The target was a protein-lysine N-methyltransferase from the archaeon Saccharolobus islandicus. The site consisted largely of loops, including the target's N-terminal segment, with contributions from neighboring helices and strands. An 87-residue minibinder met this surface with its first and third helices.

Target sequence: MSYVPHVPYVPTPEKVVRRMLEIAKVSQDDIVYDLGCGDGRIIITAAKDFNVKKAVGVEINDERIREALANIEKNGVTGRASIVKGNFFEVDISEATVVTMFLLTNVNEMLKPKLEKELKPGTRVVSHEFEIRGWNPKEVIKVEDGNMNHTVYLYVIGEHK

Starting binder sequence: MSLSEFVLEEIQDLLKILRAFKKELKQKGKDVDEVDDLIEDFEKLKDRIKEFRKNHSDEDTESEELKEIIERLEQLADKMQEVVDRN

A model of the two together, with the target as the first chain:
């Protein structure tokens, strides 16, 4: 039986977005992929505030893609931030030096073979709230945002097992 | 990991997201009644899948009860997305 998890679109708070990129030490030479990018806030922040040369949002929902494209234009990062329409289980992410995600623990488990197959040693994987079971994080931080605490997990391919 | 374990884990993660969303709405002074209703419905579904797992082996993927639980999960996830989108 093929089971499809129900990943909701709930945006990562802006403060958490910044901390995710900071903990991964994102710099201008990085290529950032955001799996399920929603309104594009992570790739836009990477392009605008971290000056990455390339930030790609993977998104399957047309309404979210339209919103993300509008936000990319509004923030003046069209040349560095872009959207790939597709299923993040299928889209080739092998060029990424940083991967960000805010999915579910069961979805992260399903992604493990793809991440291990496609990503190069040294690529940083940053997950908002949900761990990748069986992987050893290089760092785990708590981010306070109002009266909420968010967990961010940093993994480094090649150091994660 | 069995299918029923995958479903339980998903329900627990969705509840975590809903509880965080409720806190965000309260901080913004918004009404939380719809989110509270969703949390209650997901909690009932969590109890239902936990009870299913007590009475069935990990290999039982064709049970009508499991199919009904998954159908209900889909309905709740759709409703959750509608509530999130409105707020």
């Amino acid at each position: 039986m093929s089971y499809v998890p129900h990943v909701p679109y709930v945006p990562t708070p802006e403060k958490v977005v910044r901390r995710m990129l900071e903990i991964a030490k994102v710099s201008q030479d990085d290529i950032v992929y955001d799996l399920g990018c929603g309104d594009g806030r992570i790739i836009i922040t990477a392009a605008k505030d971290f000056n990455v040369k390339k930030a790609v949002g993977v998104e399957i929902n047309d309404e979210r893609i339209r919103e993300a494209l509008a936000n990319i234009e509004k923030n003046g990062v069209t040349g560095r931030a872009s959207i790939v329409k597709g299923n993040f289980f299928e889209v080739d992410i092998s060029e990424a030096t940083v991967v960000t995600m805010f999915l579910l623990t069961n979805v992260n488990e399903m992604l493990k073979p793809k991440l291990e197959k496609e990503l190069k040693p040294g690529t940083r994987v940053v997950s908002h709230e949900f761990e990748i079971r069986g992987w050893n994080p290089k760092e785990v931080i708590k981010v306070e945002d109002g009266n909420m605490n968010h967990t961010v997990y940093l993994y480094v391919i090649g150091e994660h097992k | 990991m069995s299918l029923s374990e995958f479903v339980l884990e998903e329900i627990q993660d969705l509840l975590k997201i809903l509880r965080a969303f409720k806190k965000e709405l309260k901080q913004k002074g918004k009404d939380v009644d719809e989110v509270d209703d969703l949390i209650e419905d997901f909690e009932k579904l969590k109890d239902r899948i936990k009870e299913f797992r007590k009475n069935h082996s990990d290999e039982d993927t064709e049970s009508e009860e499991l199919k009904e639980i998954i159908e209900r999960l889909e309905q709740l996830a759709d409703k959750m997305q509608e509530v999130v989108d409105r707020n």

All structures and effects on binding were computed rather than measured. Each variant was built on, and compared with, the best design so far, termed the incumbent.

Substitution of binder Glu9 to Val, in helix 1, came out slightly ahead in the prediction and was carried forward. Glutamate had lain against target Thr105 and formed a salt bridge with Arg133, whereas valine packed against both Thr105 and Asn106. Compact packing may have been worth more here than the charge pair.

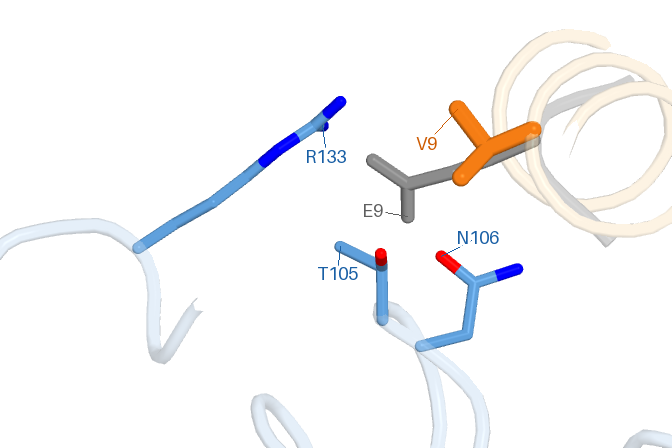
Binder Glu9 (gray) to Val (orange), with target Thr105, Asn106 and Arg133 in blue. The close-ups each come from a single predicted structure, whose polar contacts are dashed; the text counts only contacts that most of the models share.

Changing binder Gln27 to Leu left predicted affinity about the same, and the incumbent stood. Both side chains, far along helix 1, only grazed the target around Asp145 to Asn147, so leucine probably had little opportunity to bury its nonpolar surface.

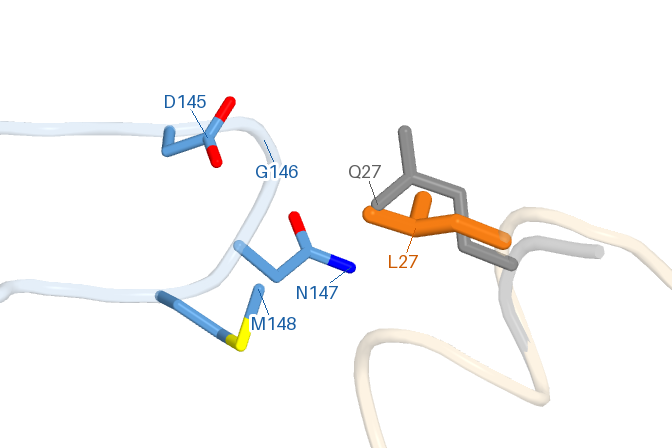
Binder Gln27 to Leu, with target Asp145, Gly146, Asn147 and Met148.

Binder Ala20 to Leu scored level with the incumbent and was not retained. Alanine, in helix 1, had scarcely reached target Met148, while leucine rested against Glu129 and His150. The loss of a hydrogen bond between binder Glu10 and target His6 may have offset this added packing.

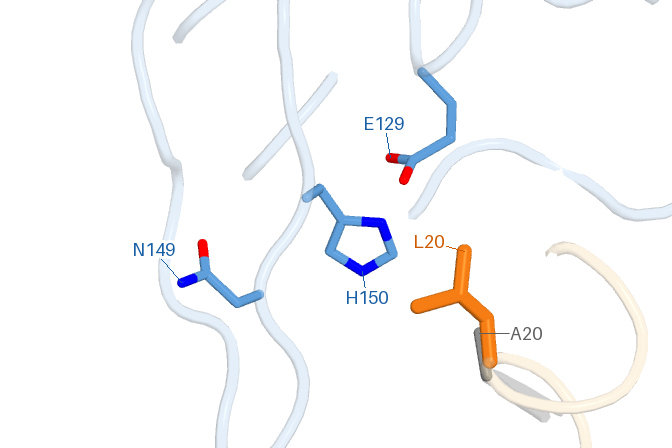
Binder Ala20 to Leu, with target Glu129, Asn149 and His150.

A variant combining binder Phe6 to Met with the reversion of Val9 to Glu was computed to be neutral and was set aside. Methionine, in helix 1, exchanged the ring's contact with target Met110 for one with Tyr3, and glutamate restored the salt bridge to target Arg133. This comparison alone could not distinguish two negligible effects from two opposing ones.

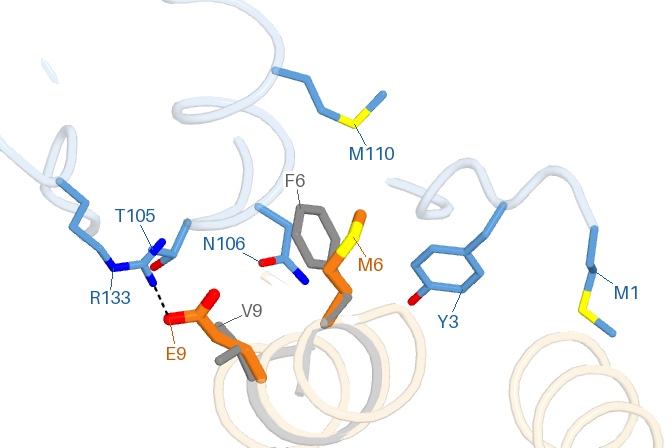
Binder Phe6 to Met and Val9 to Glu, with target Tyr3, Thr105, Asn106, Met110 and Arg133.

With binder Phe6 to Met alone, predicted affinity rose, and this variant became the incumbent. Position 6 kept its packing and backbone hydrogen bond with target Asn106 and again contacted Tyr3 instead of Met110. Flexible methionine may have fitted beside the tyrosine more readily than a rigid ring. The preceding variant differed only in carrying Glu9, which suggested that the reversion had masked this benefit.

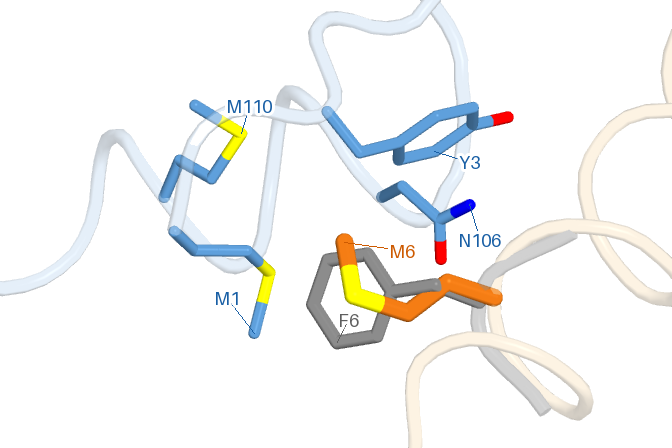
Binder Phe6 to Met, with target Met1, Tyr3, Asn106 and Met110.

Binder Gln27 to Phe had no appreciable predicted effect and was not kept. The ring settled against target Gly146, where glutamine had made only glancing contact, but this small patch apparently added little.

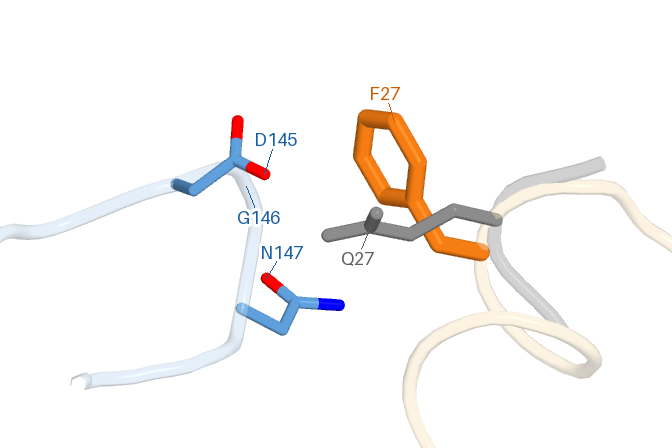
Binder Gln27 to Phe, with target Asp145, Gly146 and Asn147.

Replacing binder Ala20 with Ser left the prediction essentially unchanged, so alanine stayed. Serine brushed target His150 as well as Met148, but its hydroxyl found no hydrogen-bonding partner on the target.

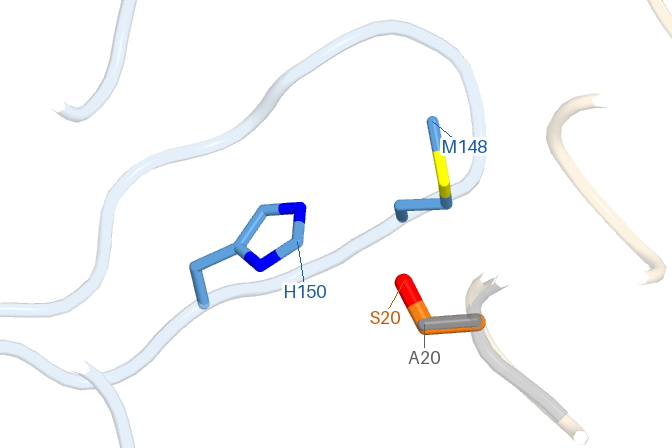
Binder Ala20 to Ser, with target Met148 and His150.

The paired binder substitutions Ile17 to Pro and Gln27 to Asn scored far below the incumbent and were rejected. Isoleucine had projected from helix 1 into a hydrophobic cluster of target Pro8, Val10, Phe102 and Phe130, of which proline retained only Val10. Asn27 made no persistent contact with the target. Proline lacks the amide hydrogen needed for helical hydrogen bonding, and position 27 had tolerated other changes, so Pro17 was the likelier cause, although neither substitution was tested alone.

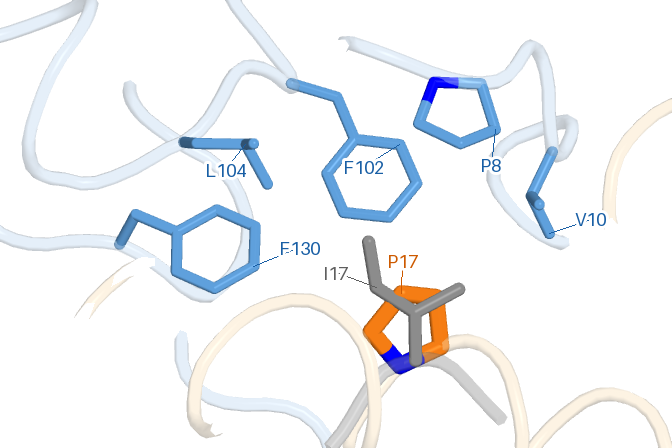
Binder Ile17 to Pro, with target Pro8, Val10, Phe102, Leu104 and Phe130.

In helix 3, binder Val84 to Gln was computed to be unfavorable, and valine was retained. Glutamine preserved the contact with target Val10 and added a hydrogen bond to the backbone of Tyr9. That bond may not have repaid the cost of desolvating an amide beside a nonpolar side chain, and binder Glu10 also lost a hydrogen bond to target His6.

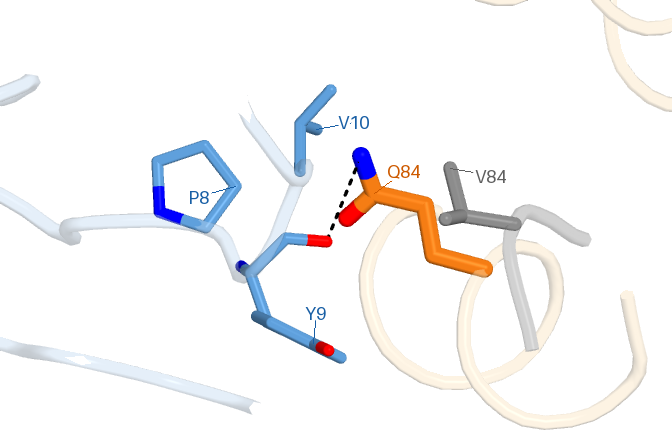
Binder Val84 to Gln, with target Pro8, Tyr9 and Val10.

On substitution of binder Gln81 to Val, predicted affinity fell, and the incumbent remained. Glutamine, also in helix 3, had packed against target Tyr9 and hydrogen-bonded to its backbone, whereas valine contacted Pro8 instead. Loops often leave backbone groups available to a polar partner, and nonpolar packing seemed a poor replacement for that interaction.

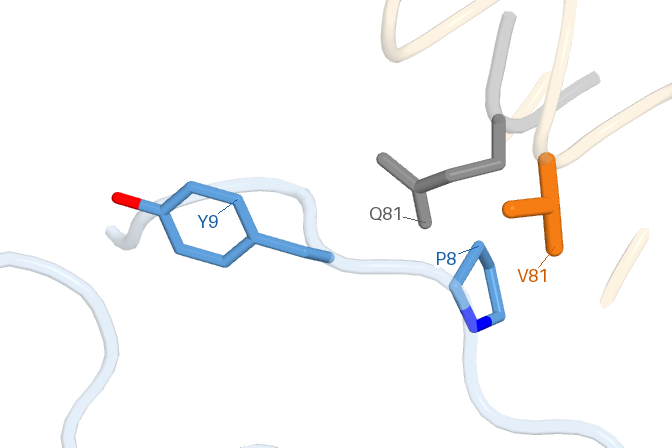
Binder Gln81 to Val, with target Pro8 and Tyr9.

Binder Ala20 to Arg came out about even in the prediction and was not adopted. Unlike alanine, arginine engaged target Glu129, Met148 and His150, forming a salt bridge with Glu129 and hydrogen bonds to His150 and the Asn149 backbone. Binder Ile17 lost contact with target Phe102, but the contacts did not clearly explain why so extensive a network brought no gain.

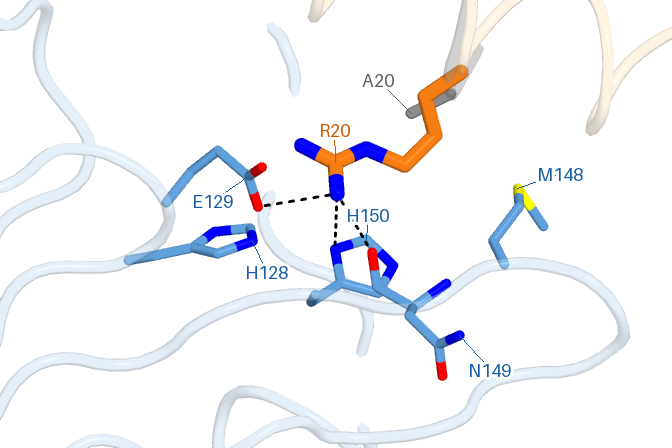
Binder Ala20 to Arg, with target Glu129, Met148, Asn149 and His150.

For binder Glu10 to Met, the predicted effect was negative, and the variant was discarded. From helix 1, glutamate had hydrogen-bonded to target Tyr3 and to both the side chain and backbone of His6. Methionine only packed against target Pro5 and Leu104, and binder Met6 and Val7 lost their contacts with target Tyr3. The carboxylate may therefore have helped hold the target's N-terminal segment against the helix.

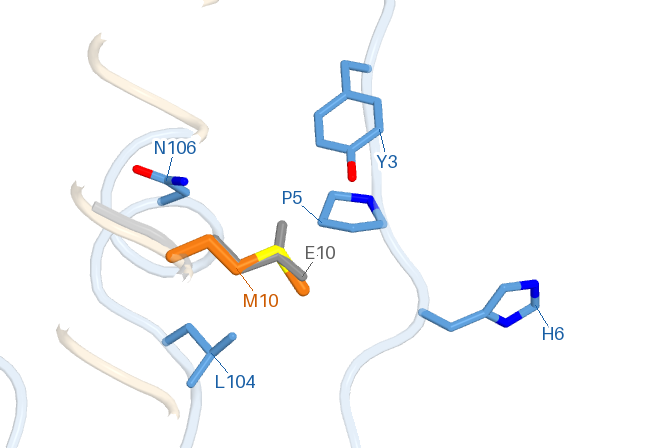
Binder Glu10 to Met, with target Tyr3, Pro5, His6 and Leu104.

Binder Ile17 to Val scored on a par with the incumbent, so isoleucine stayed. The shorter side chain lost target Pro8 and Phe102 but kept Val10 and Phe130. A branched hydrophobic residue appeared sufficient here even without reaching the whole cluster.

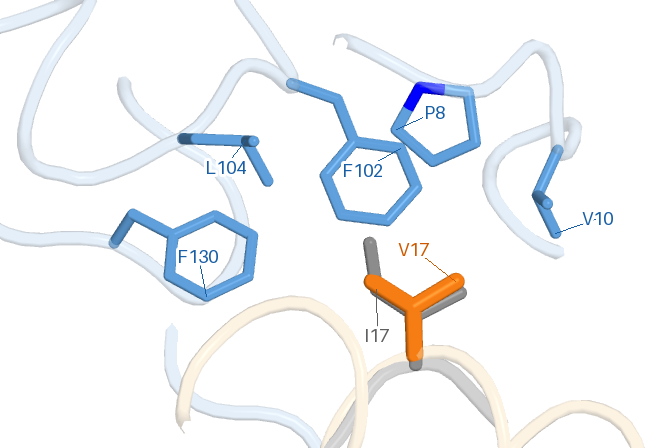
Binder Ile17 to Val, with target Pro8, Val10, Phe102 and Phe130.

Together, binder Met1 to Gln and Lys23 to Gly scored slightly above the incumbent and replaced it. At the binder's N-terminus, methionine's packing against target Arg133 gave way to a hydrogen bond from glutamine to target Asn106. In helix 1, glycine largely surrendered lysine's contact with target Met148. The new hydrogen bond was a plausible contributor, but the gain could not be assigned to either substitution.

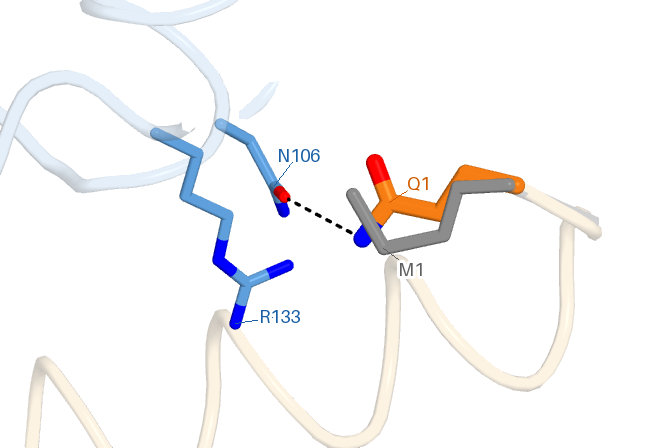
Binder Met1 to Gln, with target Asn106 and Arg133.

In this background, binder Ala20 to Ser was again computed to be neutral and was not carried forward. Both small side chains merely skimmed target Met148 and His150, consistent with the earlier indifference of this position.

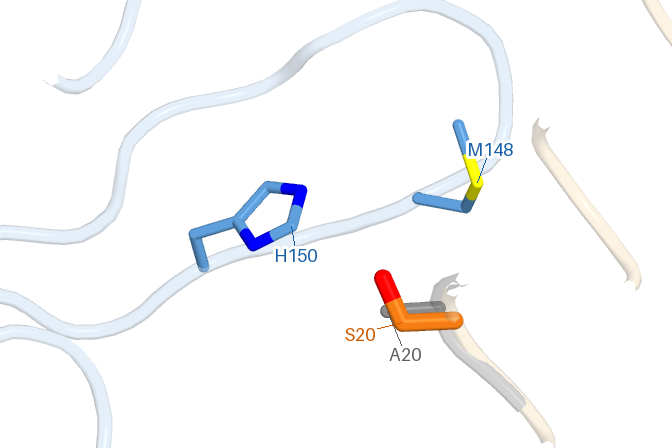
Binder Ala20 to Ser, beside target Met148 and His150.

Binder Gln1 to Leu combined with Met6 to Ser came out behind in the prediction and was rejected. Leucine could not maintain the hydrogen bond to target Asn106 and made only marginal contact there and at Arg133. Ser6 formed backbone hydrogen bonds with target Tyr3 and Asn106 but lacked methionine's packing against the tyrosine. Either loss, or both, could have been responsible.

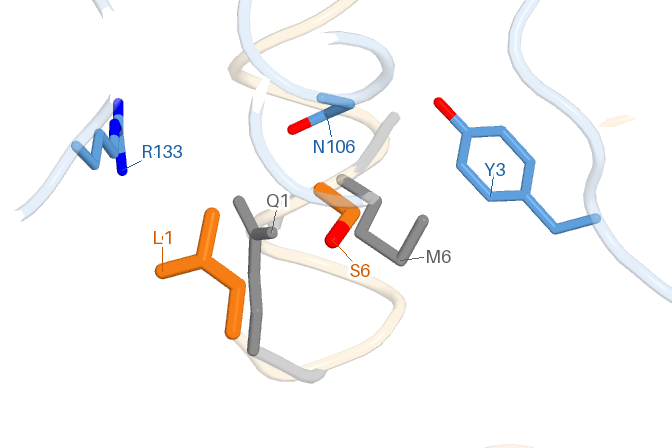
Binder Gln1 to Leu and Met6 to Ser, with target Tyr3, Asn106 and Arg133.

The best design overall thus carried Met1 to Gln, Phe6 to Met, Glu9 to Val and Lys23 to Gly. It came out far ahead of the starting design in the prediction, and its interface was modelled with confidence.

Final binder sequence: QSLSEMVLVEIQDLLKILRAFKGELKQKGKDVDEVDDLIEDFEKLKDRIKEFRKNHSDEDTESEELKEIIERLEQLADKMQEVVDRN

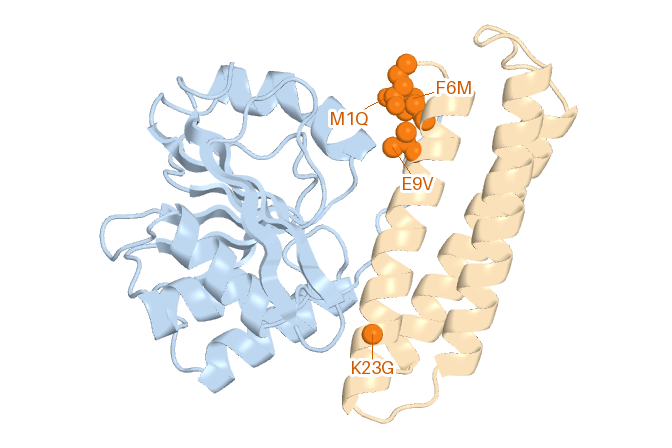
The final complex, with the target in pale blue, the binder in pale orange and side chains that differ from the start as orange spheres.

Taken together, the predictions favored a binder that held the target's N-terminal segment with both helices. In helix 1, they favored methionine at position 6 against target Tyr3, glutamate at 10 bonding to target Tyr3 and His6, isoleucine or valine at 17 against target Val10 and Phe130 and, more slightly, valine at 9 beside target Thr105 and Asn106. In helix 3, they favored glutamine at 81 for the backbone of target Tyr9 and nonpolar valine at 84 against target Val10. Binder Asp13, bonded to target Thr105, and binder Leu14, against target Pro8 and Leu104, also belonged to the interface but were never varied.

Binder Gln1 and Gly23 were supported only as a pair, and added contacts at positions 20 and 27 brought no predicted benefit. The predictions argued against replacing binder Glu10 or Gln81 with nonpolar residues and against a polar amide at 84. On the less direct evidence of paired substitutions, they also disfavored proline at 17 and the combination of serine at 6 with leucine at 1.